User: What surface of this Bacteroidia restriction endonuclease does the nanobody cover?

Target: MGKNQLMGEEDLHYLGIKVVYKDLIDRGYEVLNVRKEMDIDPQILARYNGELLFIVVRTATYPNMGVLTPRVAARVKHHAAKHKAICYFASVGIANADGETDEEMGKPVVNGEYYINYKGLLPFPH

Starting nanobody: QVQLQESGGGLVQPGGSLRLSCAASGFTIRKYVMSWVRQAPGEGREWVSDIIVNVGSTFYADSVKGRFTIARDNVKNTLYLLMDSLKSDDTAVYYCARLNLSSVALRNSGYDHWGQGTQVTVSS

Here is the predicted structure of the unmutated complex.
């Protein structure tokens, strides 16, 4: 018997960060820092090919994907410029793999089974 | 061959302390998120703590914050859980587990390897 509690915003956010973290490690990035606090950006600081990267992670439940808002993008770009860092966005979607309808798929549970939709890093919108 | 071996469990009185160890072989823990997960009798699995090993970031379930400390020794390839101020509600089998979230379909909440577990019993 597993927990039936729906994932809250913090649970979802942290799961998405871990998905992106694993992908970065698999691709040979050097991850320098990870933050999961909901009001702190970026979530991941990494280095790749000598470049410092600020990576913002946003996660949503199926059928939606994480969204980078213009206000967050502007704030992170300003911060990154001070460090000569390149900004990337990681958009993650999580579905309840035990769901049999779109509604159920959009309701992942803590300690549940998941489908992950993640296509890699995206550049910030200009 | 990936293996995880927990040890250090036992019987303690409320308020007591234990240190659990998880010796890893067949892979380097440094590249992974490593977790402690517990299961009480008749209950589902409950996440306890994560460490993002290469950067040292640690995260805890609300039920254990301030009482438990996750740690690692990269040289010994070993994960630890330092448990203080133990309560009867902490009674469970404690597992260490390796998180692998690179699959499109995640089974077992994304854990691809588990140890056999070590029993912690908190009783007066």
């Amino acid at each position: 018997m597993g927990k039936n509690q729906l994932m809250g915003e913090e649970d979802l956010h942290y799961l998405g960060i871990k998905v992106v973290y694993k992908d970065l490690i698999d691709r040979g990035y050097e991850v320098l820092n990870v933050r999961k606090e909901m009001d702190i950006d970026p979530q991941i600081l990494a280095r790749y090919n000598g470049e410092l990267l600020f990576i913002v992670v946003r996660t949503a439940t199926y059928p939606n994907m994480g969204v980078l808002t213009p206000r967050v993008a502007a704030r992170v770009k300003h911060h990154a410029a001070k460090h000569k860092a390149i900004c990337y966005f990681a958009s993650v979607g999580i579905a309840n793999a035990d769901g049999e309808t779109d509604e159920e798929m959009g309701k992942p549970v803590v300690n549940g089974e998941y489908y992950i939709n993640y296509k890699g890093l995206l550049p910030f919108p200009h | 061959q990936v293996q995880l071996q927990e040890s250090g469990g036992g019987l303690v009185q409320p308020g007591g302390s234990l240190r659990l160890s998880c010796a890893a072989s067949g892979f380097t823990i440094r590249k992974y998120v490593m977790s402690w997960v517990r299961q009480a009798p008749g209950e589902g699995r409950e996440w306890v703590s994560d460490i993002i090993v290469n950067v040292g970031s640690t995260f805890y379930a609300d039920s254990v914050k301030g009482r438990f400390t996750i740690a690692r020794d990269n040289v010994k390839n070993t994960l630890y859980l330092l448990m203080d101020s133990l309560k009867s509600d902490d009674t469970a089998v404690y597992y260490c587990a390796r998180l692998n979230l690179s699959s499109v379909a995640l089974r077992n909440s994304g854990y691809d390897h588990w140890g056999q577990g070590t029993q912690v019993t908190v009783s007066s």

Expert: It covers a helical face bearing target Tyr14, Lys18 and Tyr21, a strand around Val34, and a loop and strand from Asn111 to Ile116. Numbering is sequential along each chain, not by an antibody scheme. All structures and outcomes here are computed, not measured.

User: Binder Asp50 in CDR2 hydrogen-bonds to target Tyr14 and forms a salt bridge with Lys18. How does affinity compare with D50I?

Expert: Predicted affinity is lower than for the start, our reference. No reliable pose emerges, but isoleucine cannot supply either polar interaction.

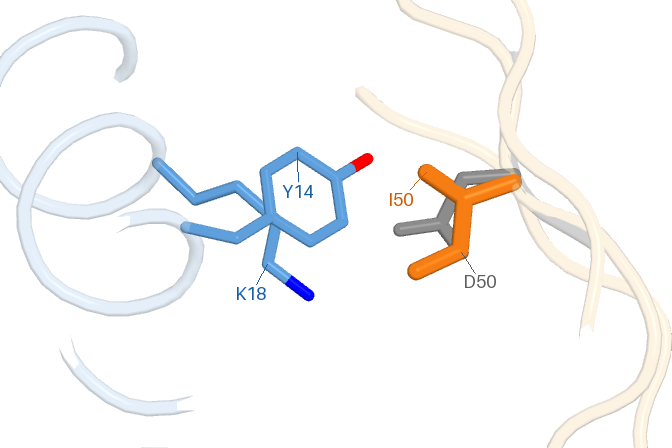
D50I overlaid on the earlier pose, with the old side chain gray, the new orange, and target Tyr14 and Lys18 blue. Each close-up shows one of several predicted models, with close polar atoms joined by dashes; the description keeps to bonds found in a majority of the models.

User: In CDR3, Val104 pairs backbones with target Ile116, and Ala105 rests on target Tyr115. Is V104S/A105S better or worse?

Expert: Far better in the prediction, so it becomes the reference. Ser104 keeps the backbone bond, while Ser105 only grazes Tyr115. Binder Leu101 and Ser103 gain contacts as Asn54 and Leu106 lose some. The loop may resettle, though neither serine can be credited alone.

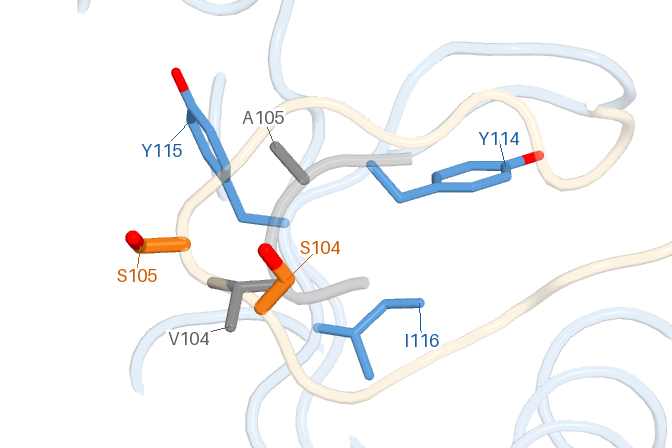
V104S/A105S beside target Tyr114, Tyr115 and Ile116.

User: Binder Val55 touches target Val31 and Leu32, and binder Ser103 bonds to target Tyr118's backbone. Does V55W/S103L compromise binding?

Expert: Yes, predicted binding falls sharply, with no dependable pose. Tryptophan's bulk or the missing hydroxyl could be responsible.

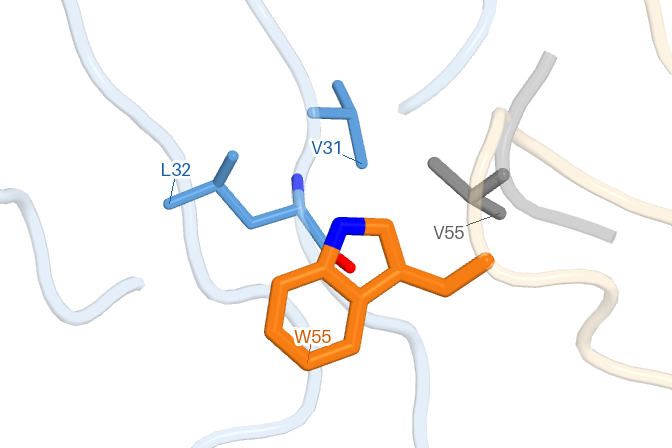
V55W beside target Val31 and Leu32.

User: Gly110 in CDR3 has no stable target contact. What happens to affinity with G110P?

Expert: It is predicted to rise, and the mutation is kept. Proline meets target Tyr114 and may also stiffen the loop.

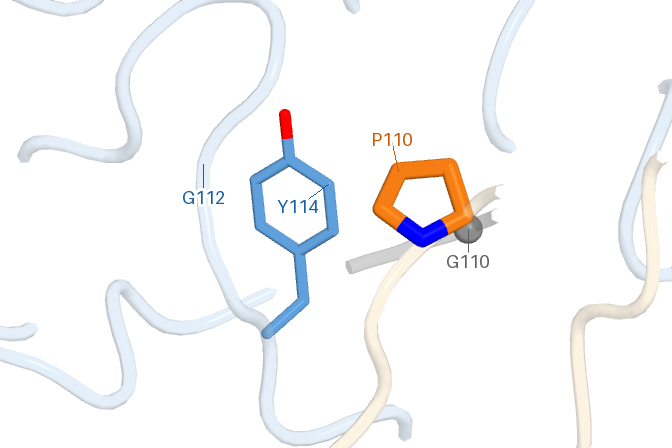
G110P near target Gly112 and Tyr114.

User: Leu99 in CDR3 lies against target Lys18. Does L99Q make a better or worse binder?

Expert: A better one, as modelled, and the new reference. Glutamine keeps the packing and adds a hydrogen bond to Lys18, whose charged tip probably prefers a polar neighbor.

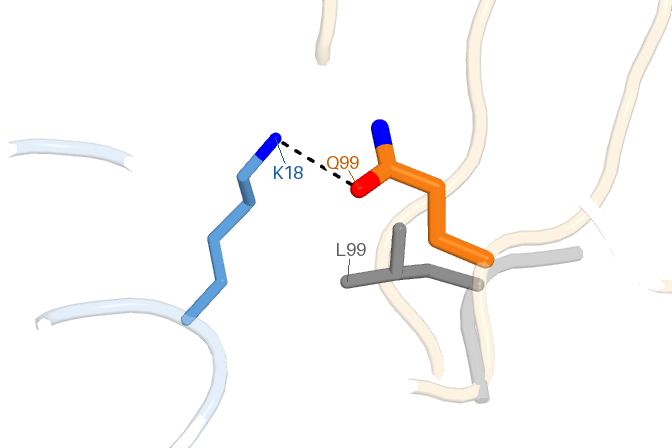
L99Q beside target Lys18.

User: Val33 in CDR1 touches target Lys18 and Tyr21. Does V33Y hurt binding?

Expert: Yes, the predicted loss is large. Tyrosine keeps both contacts and reaches target Tyr14, while binder Val55 loses target Leu32. The contacts hardly explain so large a drop, though crowding might.

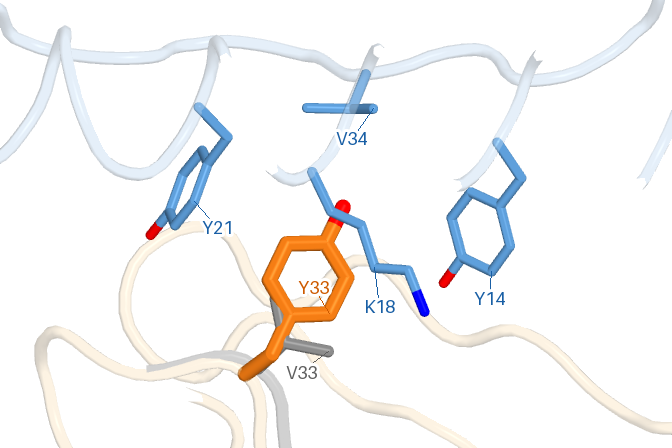
V33Y among target Tyr14, Lys18, Tyr21 and Val34.

User: Arg107 in CDR3 forms salt bridges with target Asp98 and Glu113 and bonds to Ala97's backbone. How does R107A compare?

Expert: Its computed affinity is lower than the reference's. Alanine only brushes this acidic patch, presumably lacking the reach and charge to hold it.

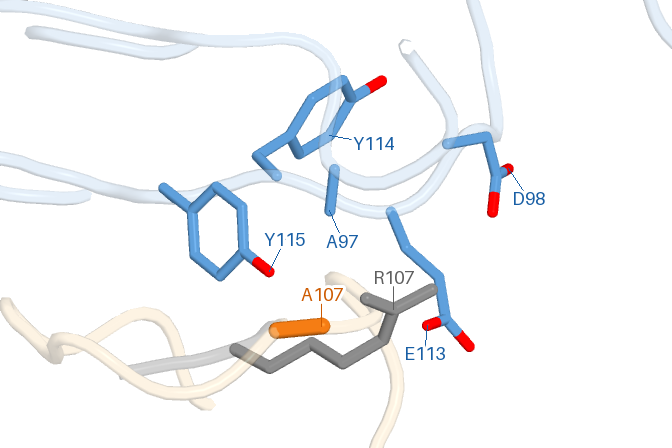
R107A near target Ala97, Asp98 and Glu113.

User: Leu101 in CDR3 contacts target Leu15, Lys18 and Ile116. Is L101I better or worse?

Expert: Neither; predicted binding is comparable, and the reference stays. Isoleucine retains only Leu15, suggesting that a hydrophobic side chain here need not make all those contacts.

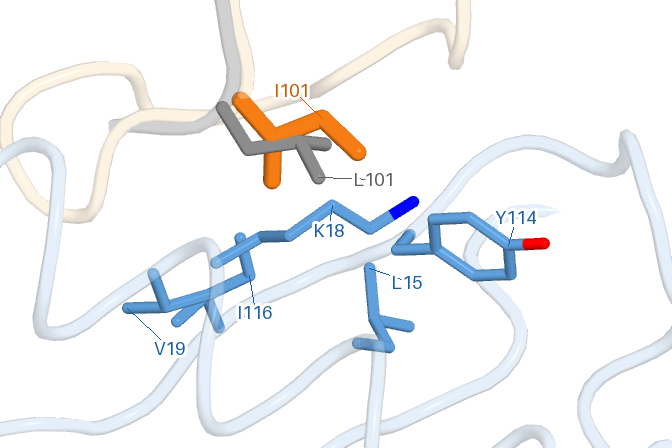
L101I near target Leu15, Lys18 and Ile116.

User: Ser109 in CDR3 hydrogen-bonds to target Glu113. Does S109G compromise binding?

Expert: Yes, severely, according to the prediction. Glycine makes a backbone bond with target Gly112 instead, which probably cannot offset the lost hydroxyl and a looser loop.

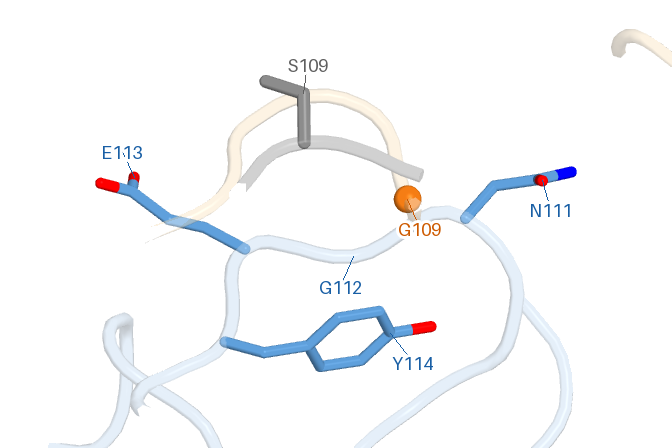
S109G beside target Gly112 and Glu113.

User: Ser102 in CDR3 only grazes target Ile116. Where does S102W leave affinity?

Expert: Far below the reference, as computed. With no trustworthy pose the cause is uncertain, but there may be no room for an indole ring.

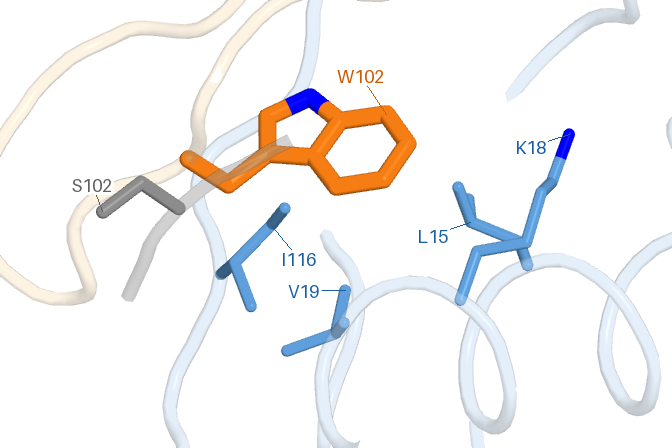
S102W near target Leu15, Lys18, Val19 and Ile116.

User: Binder Asp50 still engages target Tyr14 and Lys18. Is D50M better or worse?

Expert: A far worse binder is predicted, with no reliable pose. Flexible methionine and branched isoleucine both lose, which points to the missing carboxylate more than to shape.

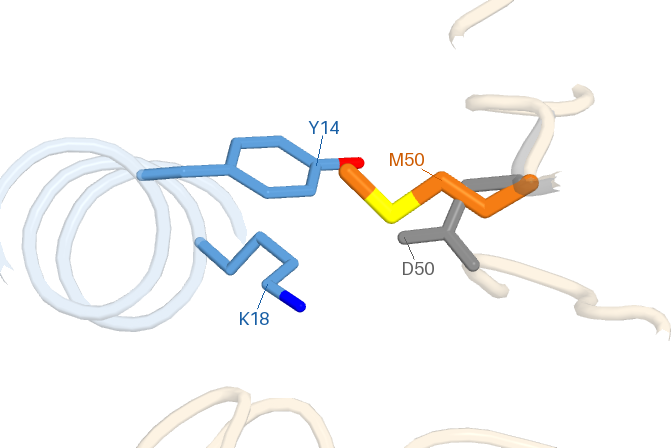
D50M overlaid on the earlier pose beside target Tyr14 and Lys18.

User: Binder Leu101 touches target Leu15, Lys18 and Ile116, while binder Tyr111 skims target Asn111. Does L101I/Y111W weaken binding?

Expert: No, it is predicted to match the reference, and is not kept. Isoleucine again holds only Leu15, and tryptophan settles against Asn111, apparently adding little.

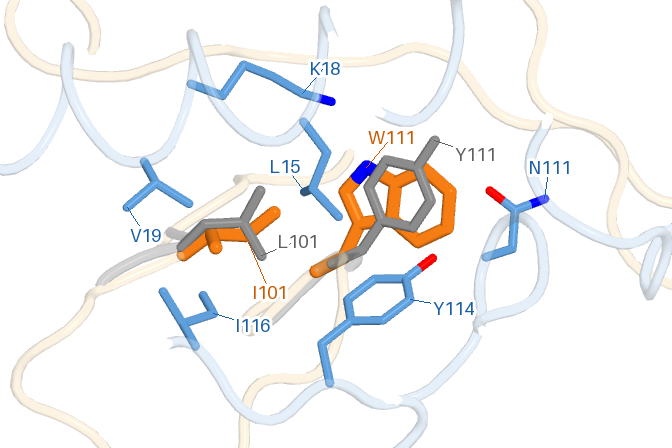
L101I/Y111W with target Leu15, Lys18, Asn111 and Ile116.

User: Lys31 in CDR1 leans on target Ile25. How does affinity compare with K31N?

Expert: Modelled affinity is higher, making this the reference. Asparagine scarcely reaches Ile25, and binder Asn100 loses its hydrogen bond to target Lys22, so the contacts do not explain the gain.

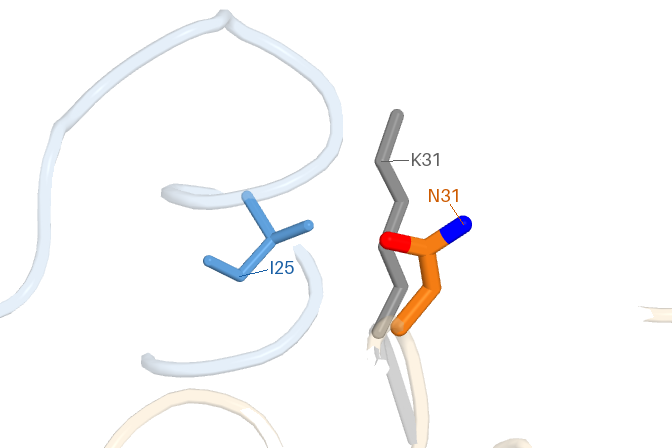
K31N beside target Ile25.

User: Leu106 in CDR3 sits against target Tyr115. Is L106F better or worse?

Expert: Neither, by the prediction, so leucine stays. Phenylalanine meets the same tyrosine, suggesting that either hydrophobic side chain serves.

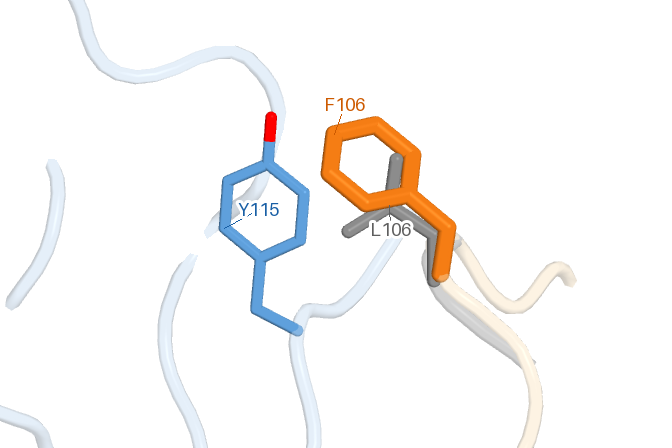
L106F beside target Tyr115.

User: Binder Ser102 and Tyr111 lightly touch target Ile116 and Asn111, respectively. Binder Asn108 pairs backbones with target Tyr114 and contacts Ile116. Does S102A/N108V/Y111N compromise binding?

Expert: No, predicted binding is about level, and the reference stands. Ala102 stays in light contact, Val108 preserves both interactions, and binder position 111 loses touch. Backbone pairing probably makes position 108 tolerant, though this round could hide offsetting effects.

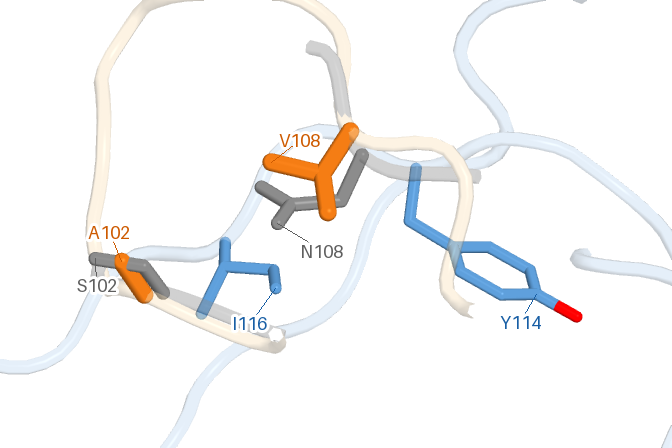
N108V and S102A near target Tyr114 and Ile116.

User: Ser57 in CDR2 grazes target Asn33 and Val34, binder Ser105 has no steady partner, and binder Asn108 holds target Tyr114 and Ile116. How does S57V/S105V/N108V compare?

Expert: Predicted affinity is higher, and all three mutations are kept. Val57 nestles against target Val34, Val105 remains free, and Val108 keeps the earlier contacts. Binder Val55 also reaches Val34, and binder Thr58's backbone bonds to target Lys36. However, binder Asp50 loses target Tyr14, and binder Gln99 its hydrogen bond to target Lys18. Hydrophobic packing around Val34 may explain the gain, but no mutation is isolated.

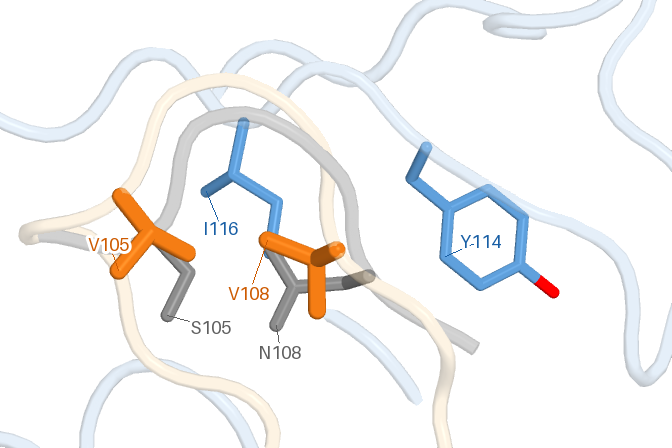
N108V and S105V with target Tyr114 and Ile116.

User: Which design ranks highest overall?

Expert: This one: QVQLQESGGGLVQPGGSLRLSCAASGFTIRNYVMSWVRQAPGEGREWVSDIIVNVGVTFYADSVKGRFTIARDNVKNTLYLLMDSLKSDDTAVYYCARQNLSSSVLRVSPYDHWGQGTQVTVSS

It carries K31N/S57V/L99Q/V104S/A105V/N108V/G110P and is predicted to bind far better than the start, with a confidently modelled interface.

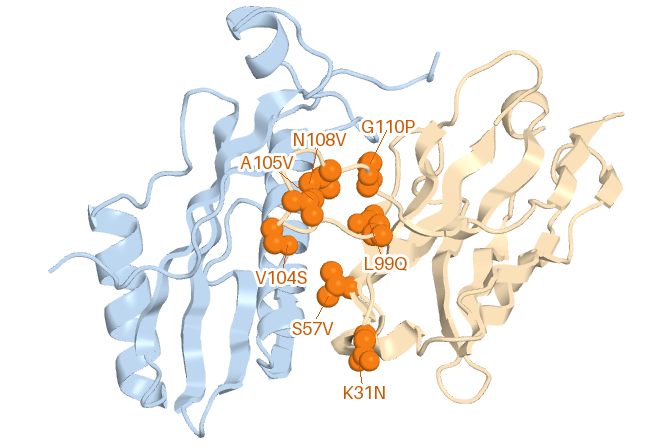
The final complex, with the target pale blue, the binder pale orange, and side chains differing from the start as orange spheres.

User: What does this target want from a binder?

Expert: The predictions favor matched charges and polar partners: binder Asp50 against target Lys18, with glutamine nearby at 99, binder Arg107 against target Asp98 and Glu113, and binder Ser109 bonding to that same glutamate.

Around these, they favor hydrophobic side chains: binder Val33 and Leu101 on the helical face, binder Ile52, Val55 and Val57 around target Val34, and leucine or phenylalanine at 106 on target Tyr115. Binder position 108 pairs backbones with target Tyr114 as either asparagine or valine, while proline is preferred at 110 and asparagine at 31.

They disfavor hydrophobic replacements for binder Asp50, trimming Arg107 or Ser109, large aromatics at 33 or 102, and the V55W/S103L pair.